# Substitutions in a minibinder against a lipoyl-binding domain

Target, a lipoyl-binding domain-containing protein from Pseudomonadota: MERLAWREPLADGTAALTKEELMDLEITVPDLGEESPEATFVGWLKSVGEPVRAGEAIAEVMTQKVNLEVASPADGVLHAQLVEPEQTVAPGAVIGTVRTP

Starting binder, 86 residues: SEREELVEKIMEIFEKNGFKAEAVRGVISVKDVKKDEYVAALFLIKKEGTWIVGLYPLDNVSEKTLKRLKKVAKEIEKLIKEMLSQ

Predicted starting complex, target first:
């Protein structure tokens, strides 16, 4: 087993000292289907700081036809929420980030 | 495993200090029990063949909460030092 090391939290609450050890992965709106160029953002199912698993539903969007769940791209922590309910979003739009080690 | 044991002991330290901890693989998410708000994440990170445990407060935490997290960080440091000595 390799040796363990400890690092203190940053005093100002900023991200870790080494950005290469953590990644912020974008959460994007999925393909909405053939006739739905845009959707309405319904809401987040997870809070900033909450743990998420790859493939887990973390937000919901609504087209004229159906509600769709947006899945986390990775295991990690929900780091940023960039959109609010009732905003219009398109496929590929970045709506937030997941922070992963 | 040694990682799983460390994670469990770290979660116990958070819990005795008024936080709730949830572990997902290499991440421990930390919630303030009284406020029911997430306040920090703890990551177990591998760097250059060494495991690093890092506690990262969320951007919006109060000074009071930050002081409580610093106290927990010192307890975790003591745990890690004890494990390394043995």
């Amino acid at each position: 087993m390799e040796r363990l090391a400890w690092r203190e939290p940053l005093a100002d609450g900023t991200a870790a000292l080494t950005k290469e050890e953590l990644m912020d992965l974008e959460i994007t709106v999925p393909d909405l289907g053939e006739e739905s160029p845009e959707a309405t953002f319904v809401g987040w199912l997870k809070s900033v700081g909450e743990p998420v698993r790859a493939g887990e539903a973390i937000a919901e969007v609504m087209t004229q036809k159906v509600n769709l769940e947006v899945a986390s791209p990775a295991d990690g922590v929900l780091h940023a929420q960039l959109v609010e309910p009732e905003q219009t979003v398109a496929p590929g739009a970045v709506i937030g980030t997941v922070r992963t080690p | 495993s040694e990682r799983e044991e460390l994670v469990e002991k770290i979660m116990e330290i958070f819990e005795k200090n008024g936080f709730k901890a949830e572990a997902v693989r290499g991440v421990i998410s930390v919630k303030d029990v009284k406020k029911d708000e997430y306040v920090a994440a703890l990551f177990l990170i591998k760097k250059e063949g060494t495991w690093i445990v890092g506690l990262y407060p969320l951007d919006n935490v109060s000074e009071k909460t930050l002081k409580r997290l610093k106290k927990v960080a010192k307890e975790i440091e003591k745990l890690i030092k004890e494990m390394l000595s043995q």

The starting binder met the target mainly through its β-strands. Binder Y38 and S29 lay against the target's S47–P51 stretch, F43 and I45 faced a patch around target L22 and P101, and strand 4 paired with the target's N-terminal loop. Salt bridges joined binder R25 to target D75 and binder K47 to target E21.

All structures and binding changes here were computed, not observed. Each variant was built on and compared with the best design so far, the baseline. Substitutions always refer to the binder.

## V24Y/G26Y/W51L/P57L

V24 touched target P51 and R53, G26 grazed P101, W51 hydrogen-bonded to E2, and P57 rested on P9. Predicted binding was essentially unchanged, so the baseline stayed. L51 lost the E2 bond but kept its backbone pairing with target R3 and A5, which may have mattered more.

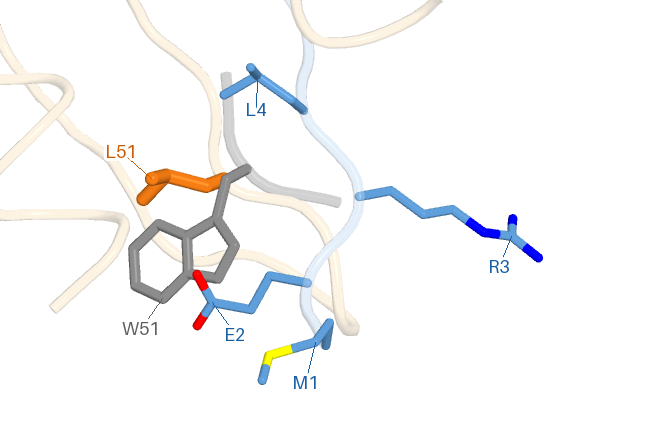
W51L near target M1–L4, with the old side chain gray, the new one orange and target residues blue. Each close-up shows one of several predicted models, with close polar atoms joined by dashes; a bond that most other predictions lack is treated as absent in the text.

## T50K/Y56F

T50 skimmed target R3–A5, and Y56 packed against A15 and L22. The variant was a better predicted binder and became the baseline. In a shifted pose, F56 met target L17, K19 and L22, while K50 only brushed G13. Dropping the hydroxyl plausibly suited the leucines, though neither substitution was tested alone.

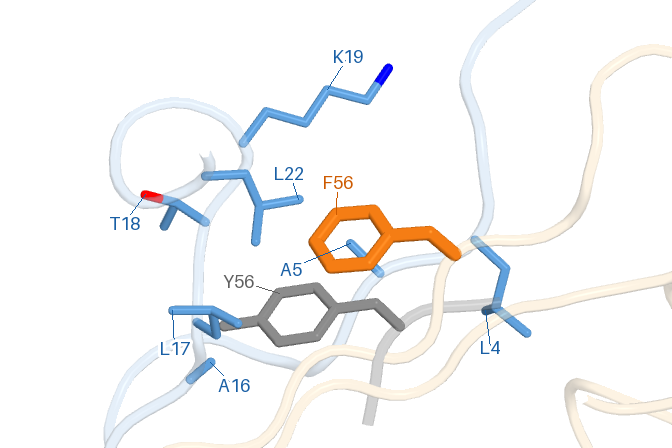
Y56F with target L17, K19 and L22.

## W51R

W51 now only grazed target T14 and A15. Arginine came out level in the prediction and was not kept. It formed a salt bridge with target E2 and restored the pairing with R3 and A5, but binder F43 lost target L17 and V77, so the changes may have cancelled.

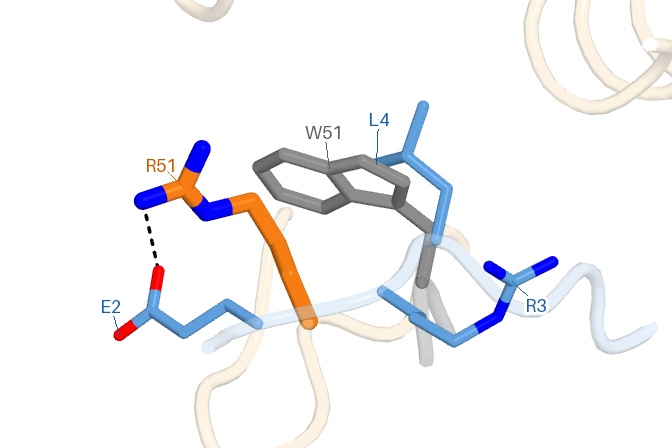
W51R beside target E2, R3 and L4.

## S29G/Y38V

S29 hydrogen-bonded to the backbone of target G49, and Y38 covered S47, G49, E50 and P51. The predicted loss was large, and no reliable pose emerged. Removing both a hydrogen bond and a broad aromatic surface probably undid an anchor.

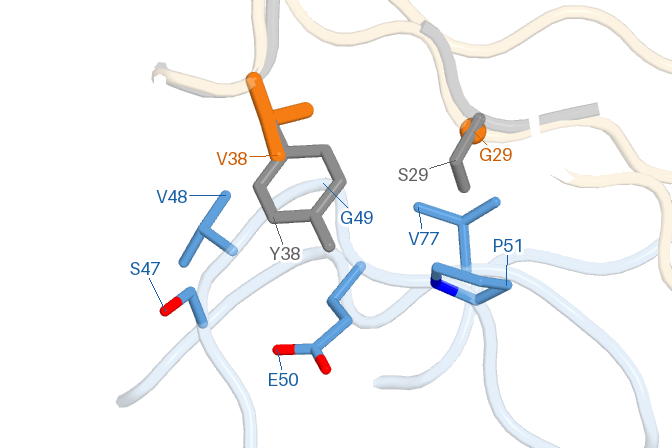
S29G/Y38V laid onto the baseline pose, near target S47–P51.

## V53A

V53 packed on target W6 and paired with the backbone of L17. Alanine came out far ahead in the prediction and was carried forward. The pose shifted: A53 paired with target A15, binder L55 paired with L10, and binder A41 picked up W6. The smaller side chain likely let the target's loop settle differently along strand 4.

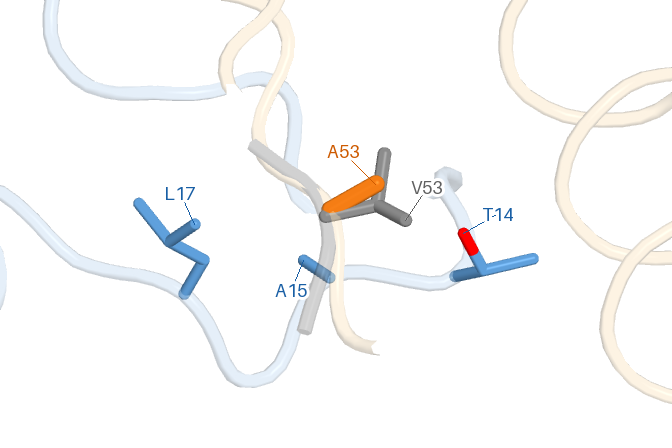
V53A near target T14, A15 and L17, with the old binder laid onto the new pose.

## A41N

A41, in strand 3, touched target W6 and V77. Asparagine was predicted to destabilize the complex greatly. It hydrogen-bonded to the backbone of target G49, but the pose moved and its W6 contact disappeared, suggesting little room for a larger side chain.

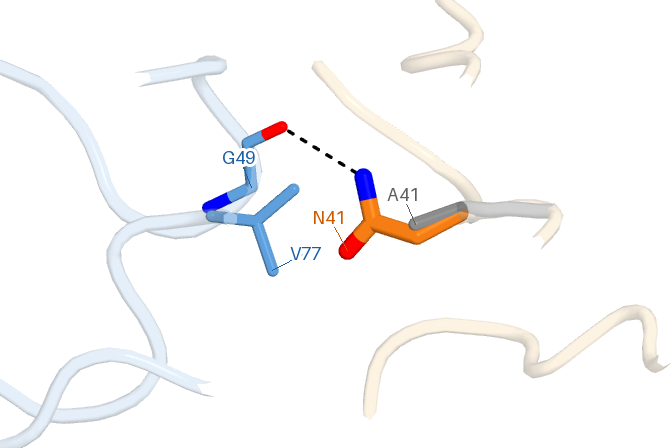
A41N near target G49 and V77, with the old binder laid onto the new pose.

## R25K/I45M/K47Y/A53E

R25 and K47 formed salt bridges with target D75 and E21, I45 touched L17, E21 and P101, and A53 paired with A15. The variant was a much poorer predicted binder. K25 kept its bridge, but Y47 had no stable partner, M45 retained only target L17, and E53 paired with L17 instead of A15. Any of these losses could have contributed.

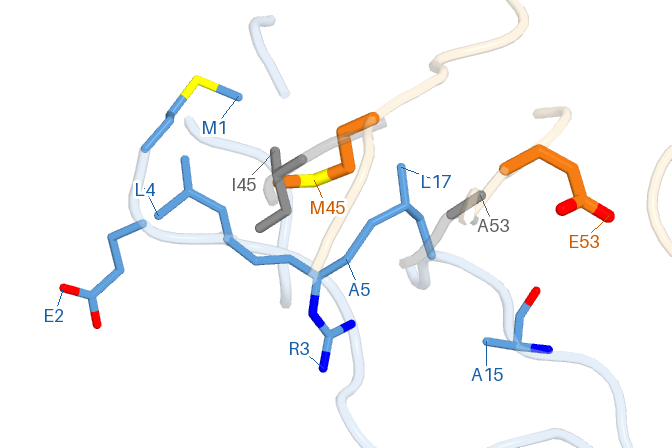
A53E/I45M with target M1–A5, A15 and L17.

## E2M

Binder E2, in helix 1, had no lasting contact with the target. Methionine brought a large predicted loss. It made no contact either, yet the pose shifted and binder A41 left target W6. Local contacts did not explain the effect.

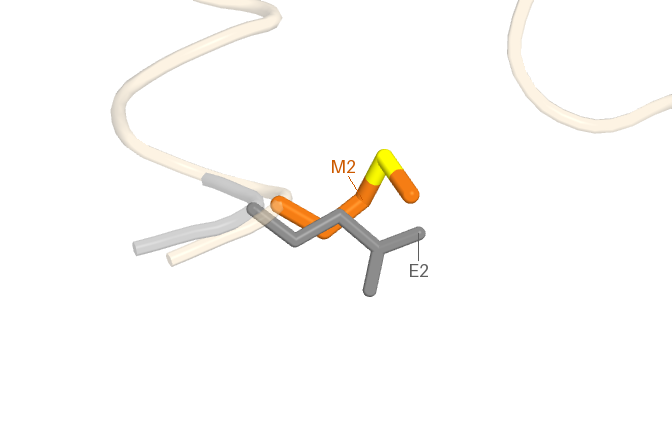
E2M, with the old binder laid onto the new pose and no target residue close enough to draw.

## R25E/V27G

R25 bridged to target D75, and V27 packed on G76, V77 and P101. This pair came out behind in the prediction. E25 placed a like charge against target D75 and G27 lost the packing, both plausible costs.

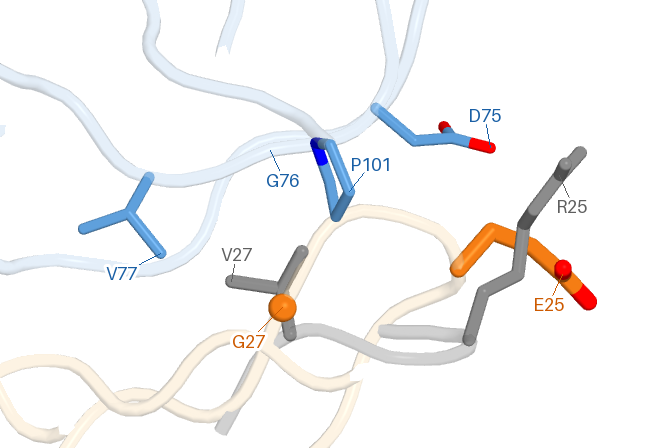
R25E/V27G facing target D75, G76, V77 and P101.

## L69F

L69, in helix 2, just reached target L10. Phenylalanine gave a far poorer predicted binder. It found no stable contact, and binder A41 lost target W6 as the pose moved. The bulkier ring may have disturbed the binder's own packing.

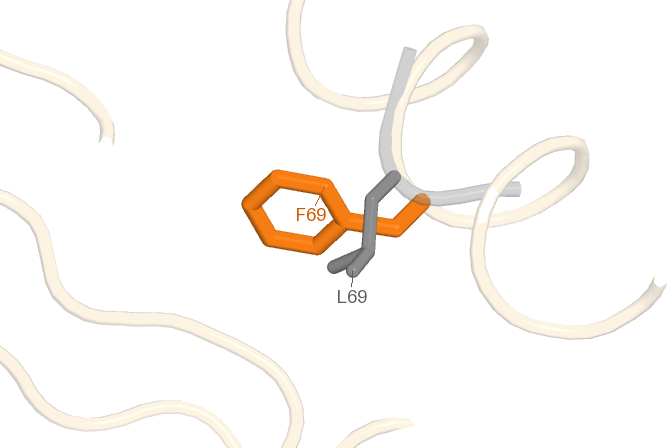
L69F, with the old binder laid onto the new pose and no target residue near enough to show.

## F43M/L66F

F43 sat among target L17, L22, V77, R99 and P101, and L66 touched R7. The result was a large predicted loss. M43 kept the same neighbors, F66 met target L4 instead of R7, and the pose shifted. Methionine may have filled the patch less well, but F66 could equally have been responsible.

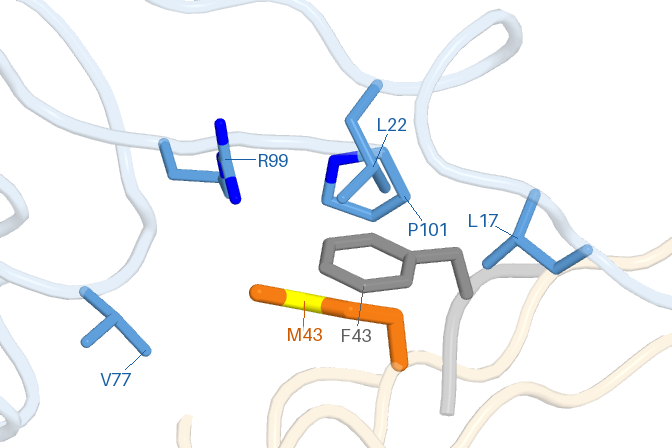
F43M among target L17, L22, V77, R99 and P101.

## E77R

Binder E77, in helix 2, lay against target G13 and T14. The prediction hardly moved, and the baseline stood. R77 gained a salt bridge and a hydrogen bond with target D12, perhaps offset by the loss of binder A53's pairing with target A15.

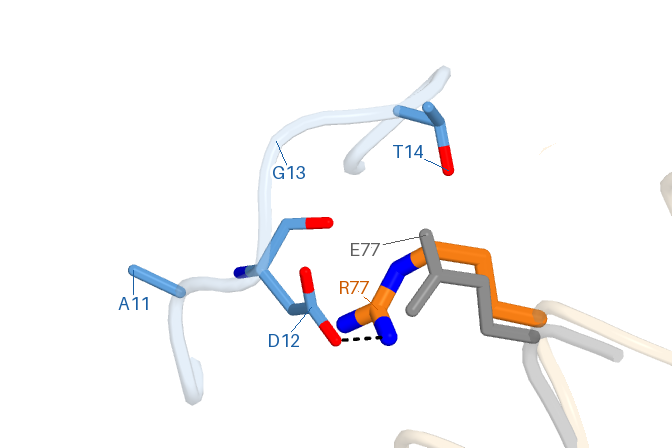
E77R alongside target A11–T14.

## Y38R/K70M

Y38 covered the target's S47–P51 stretch, and K70 touched L10. The variant fell far behind in the prediction and could not be placed with confidence. The same had happened with S29G/Y38V, pointing to the tyrosine's importance, although it was never replaced alone.

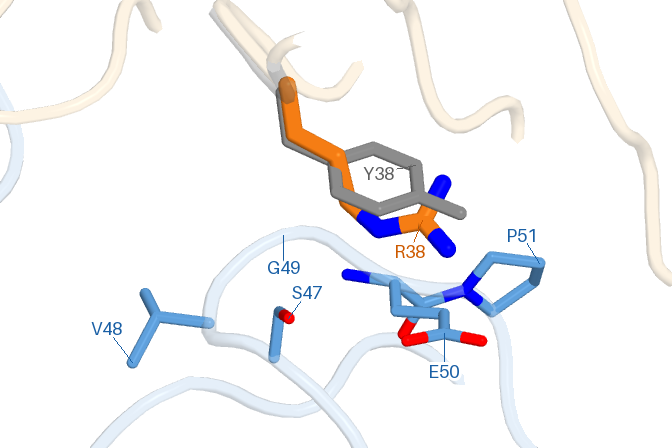
Y38R laid onto the baseline pose, by target S47–P51.

## I45V

I45 contacted target L17, E21 and P101. Valine was a poorer predicted binder. It kept L17 and P101 but no longer reached E21, so isoleucine's extra carbon probably supplied useful packing.

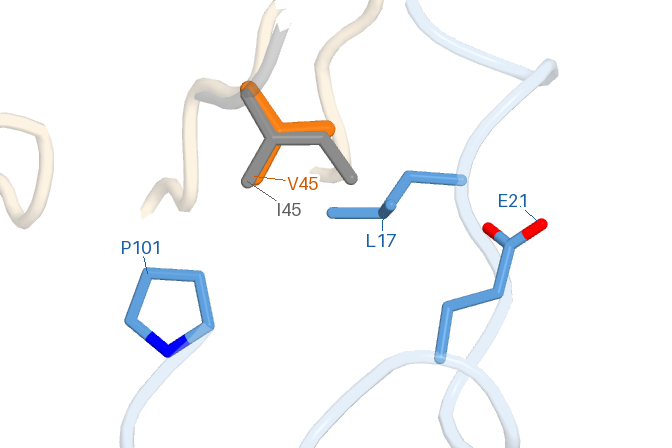
I45V with target L17, E21 and P101.

## A41V/K47T/L55A/I80V

A41 touched target W6 and V77, K47 bridged to E21, and L55 packed and paired with L10; I80 had no steady partner. Together the substitutions were predicted to destabilize the complex severely. In the shifted pose, V41 lost target W6, T47 lost the bridge, A55 traded L10 for W6, and V80 grazed L4. Their effects could not be separated.

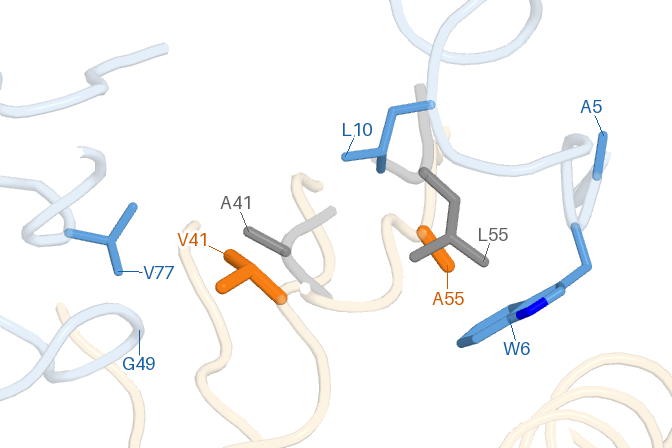
L55A/A41V near target W6, L10 and V77.

## I80Y

I80, in helix 2, made no persistent target contact. Tyrosine produced a predicted loss. It gained no partner, while binder I45 lost target E21; the contacts offered no direct explanation.

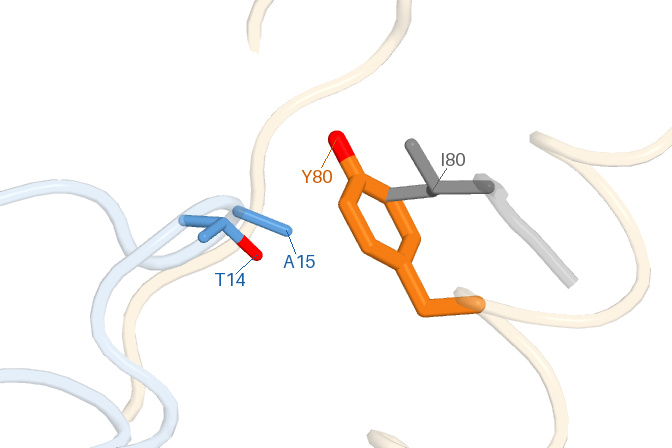
I80Y near target T14 and A15.

## F43E

F43 occupied the patch formed by target L17, L22, V77, R99 and P101. Glutamate came out far behind in the prediction, with no dependable pose. Despite the nearby arginine, burying a charge among mostly nonpolar residues was probably too costly.

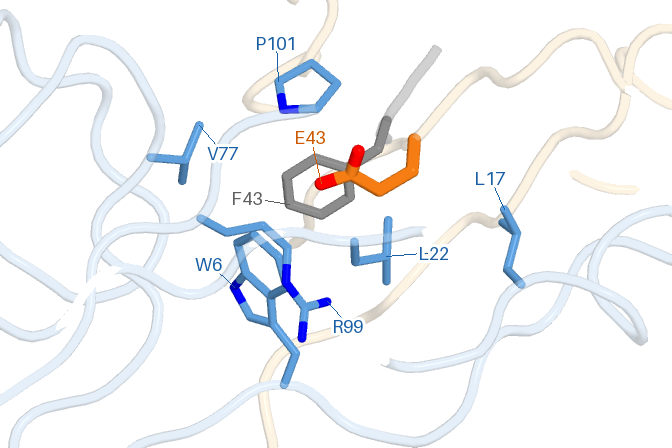
F43E with target W6, L17, L22, V77, R99 and P101.

## L44Y/K47R/I52A/L84N

L44 grazed target L17, K47 bridged to E21, I52 packed on L17, and L84 had no stable contact. This combination gave a predicted gain and became the baseline. R47 preserved the bridge, Y44 and A52 touched the target only lightly, and N84 stayed clear. Binder V24 gained target P51 and G76, while V27 lost V77 and P101. No single cause stood out.

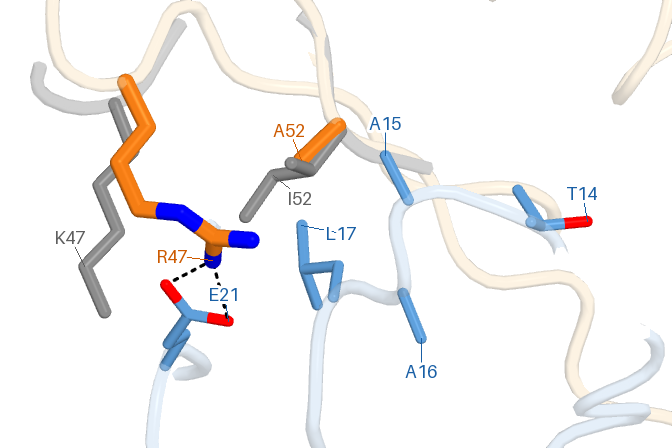
I52A/K47R near target T14–L17 and E21.

## V27G/A41E/N60G/S85A

V27 touched target G76, A41 touched W6 and V77, and N60 touched L4; S85 had no regular partner. The predicted loss was large. G27, G60 and A85 held no contacts, and E41 left target W6, only brushing V77, H79 and R99. Lost packing and a charge at this nonpolar spot were likely contributors.

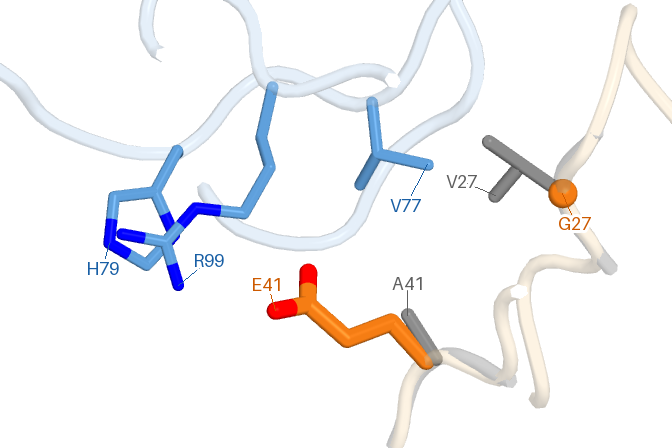
A41E/V27G near target V77, H79 and R99, with the old binder laid onto the new pose.

## The resulting design

The best design carried L44Y/K47R/T50K/I52A/V53A/Y56F/L84N. It was a far better predicted binder than the start, with a confidently modelled interface.

Final sequence: SEREELVEKIMEIFEKNGFKAEAVRGVISVKDVKKDEYVAALFYIKREGKWAAGLFPLDNVSEKTLKRLKKVAKEIEKLIKEMNSQ

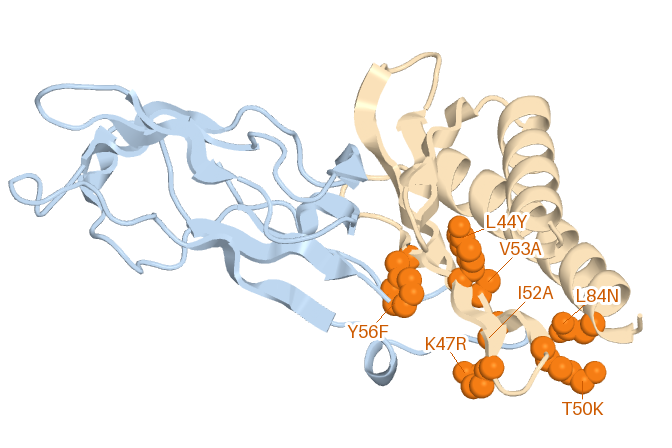
The final complex, with the target pale blue, the binder pale orange and the substituted side chains as orange spheres.

## What this target wants

The predictions favored nonpolar packing on the target's L17/L22/V77/P101 patch, supplied by binder F43, I45 and F56. They also favored keeping Y38 over target S47–P51, with S29 hydrogen-bonding to the G49 backbone, and a positive residue at binder position 47 facing target E21. Evidence for positions 29, 38, 47 and 56 came only from combined substitutions.

Small side chains suited binder positions 41 and 53. V53A was the one substitution that gave a large predicted gain by itself, and every larger residue tried at 41 lost target W6. In the final model, binder A53, L55, P57 and D59 formed backbone hydrogen bonds along the target's A5–L17 loop.

The predictions argued against a negative charge at 43, a shorter side chain at 45 and, less certainly, glycine at 27. New salt bridges from 51 or 77 brought no predicted gain. Positions with little target contact were not necessarily free to change, since E2M, L69F and I80Y each weakened predicted binding.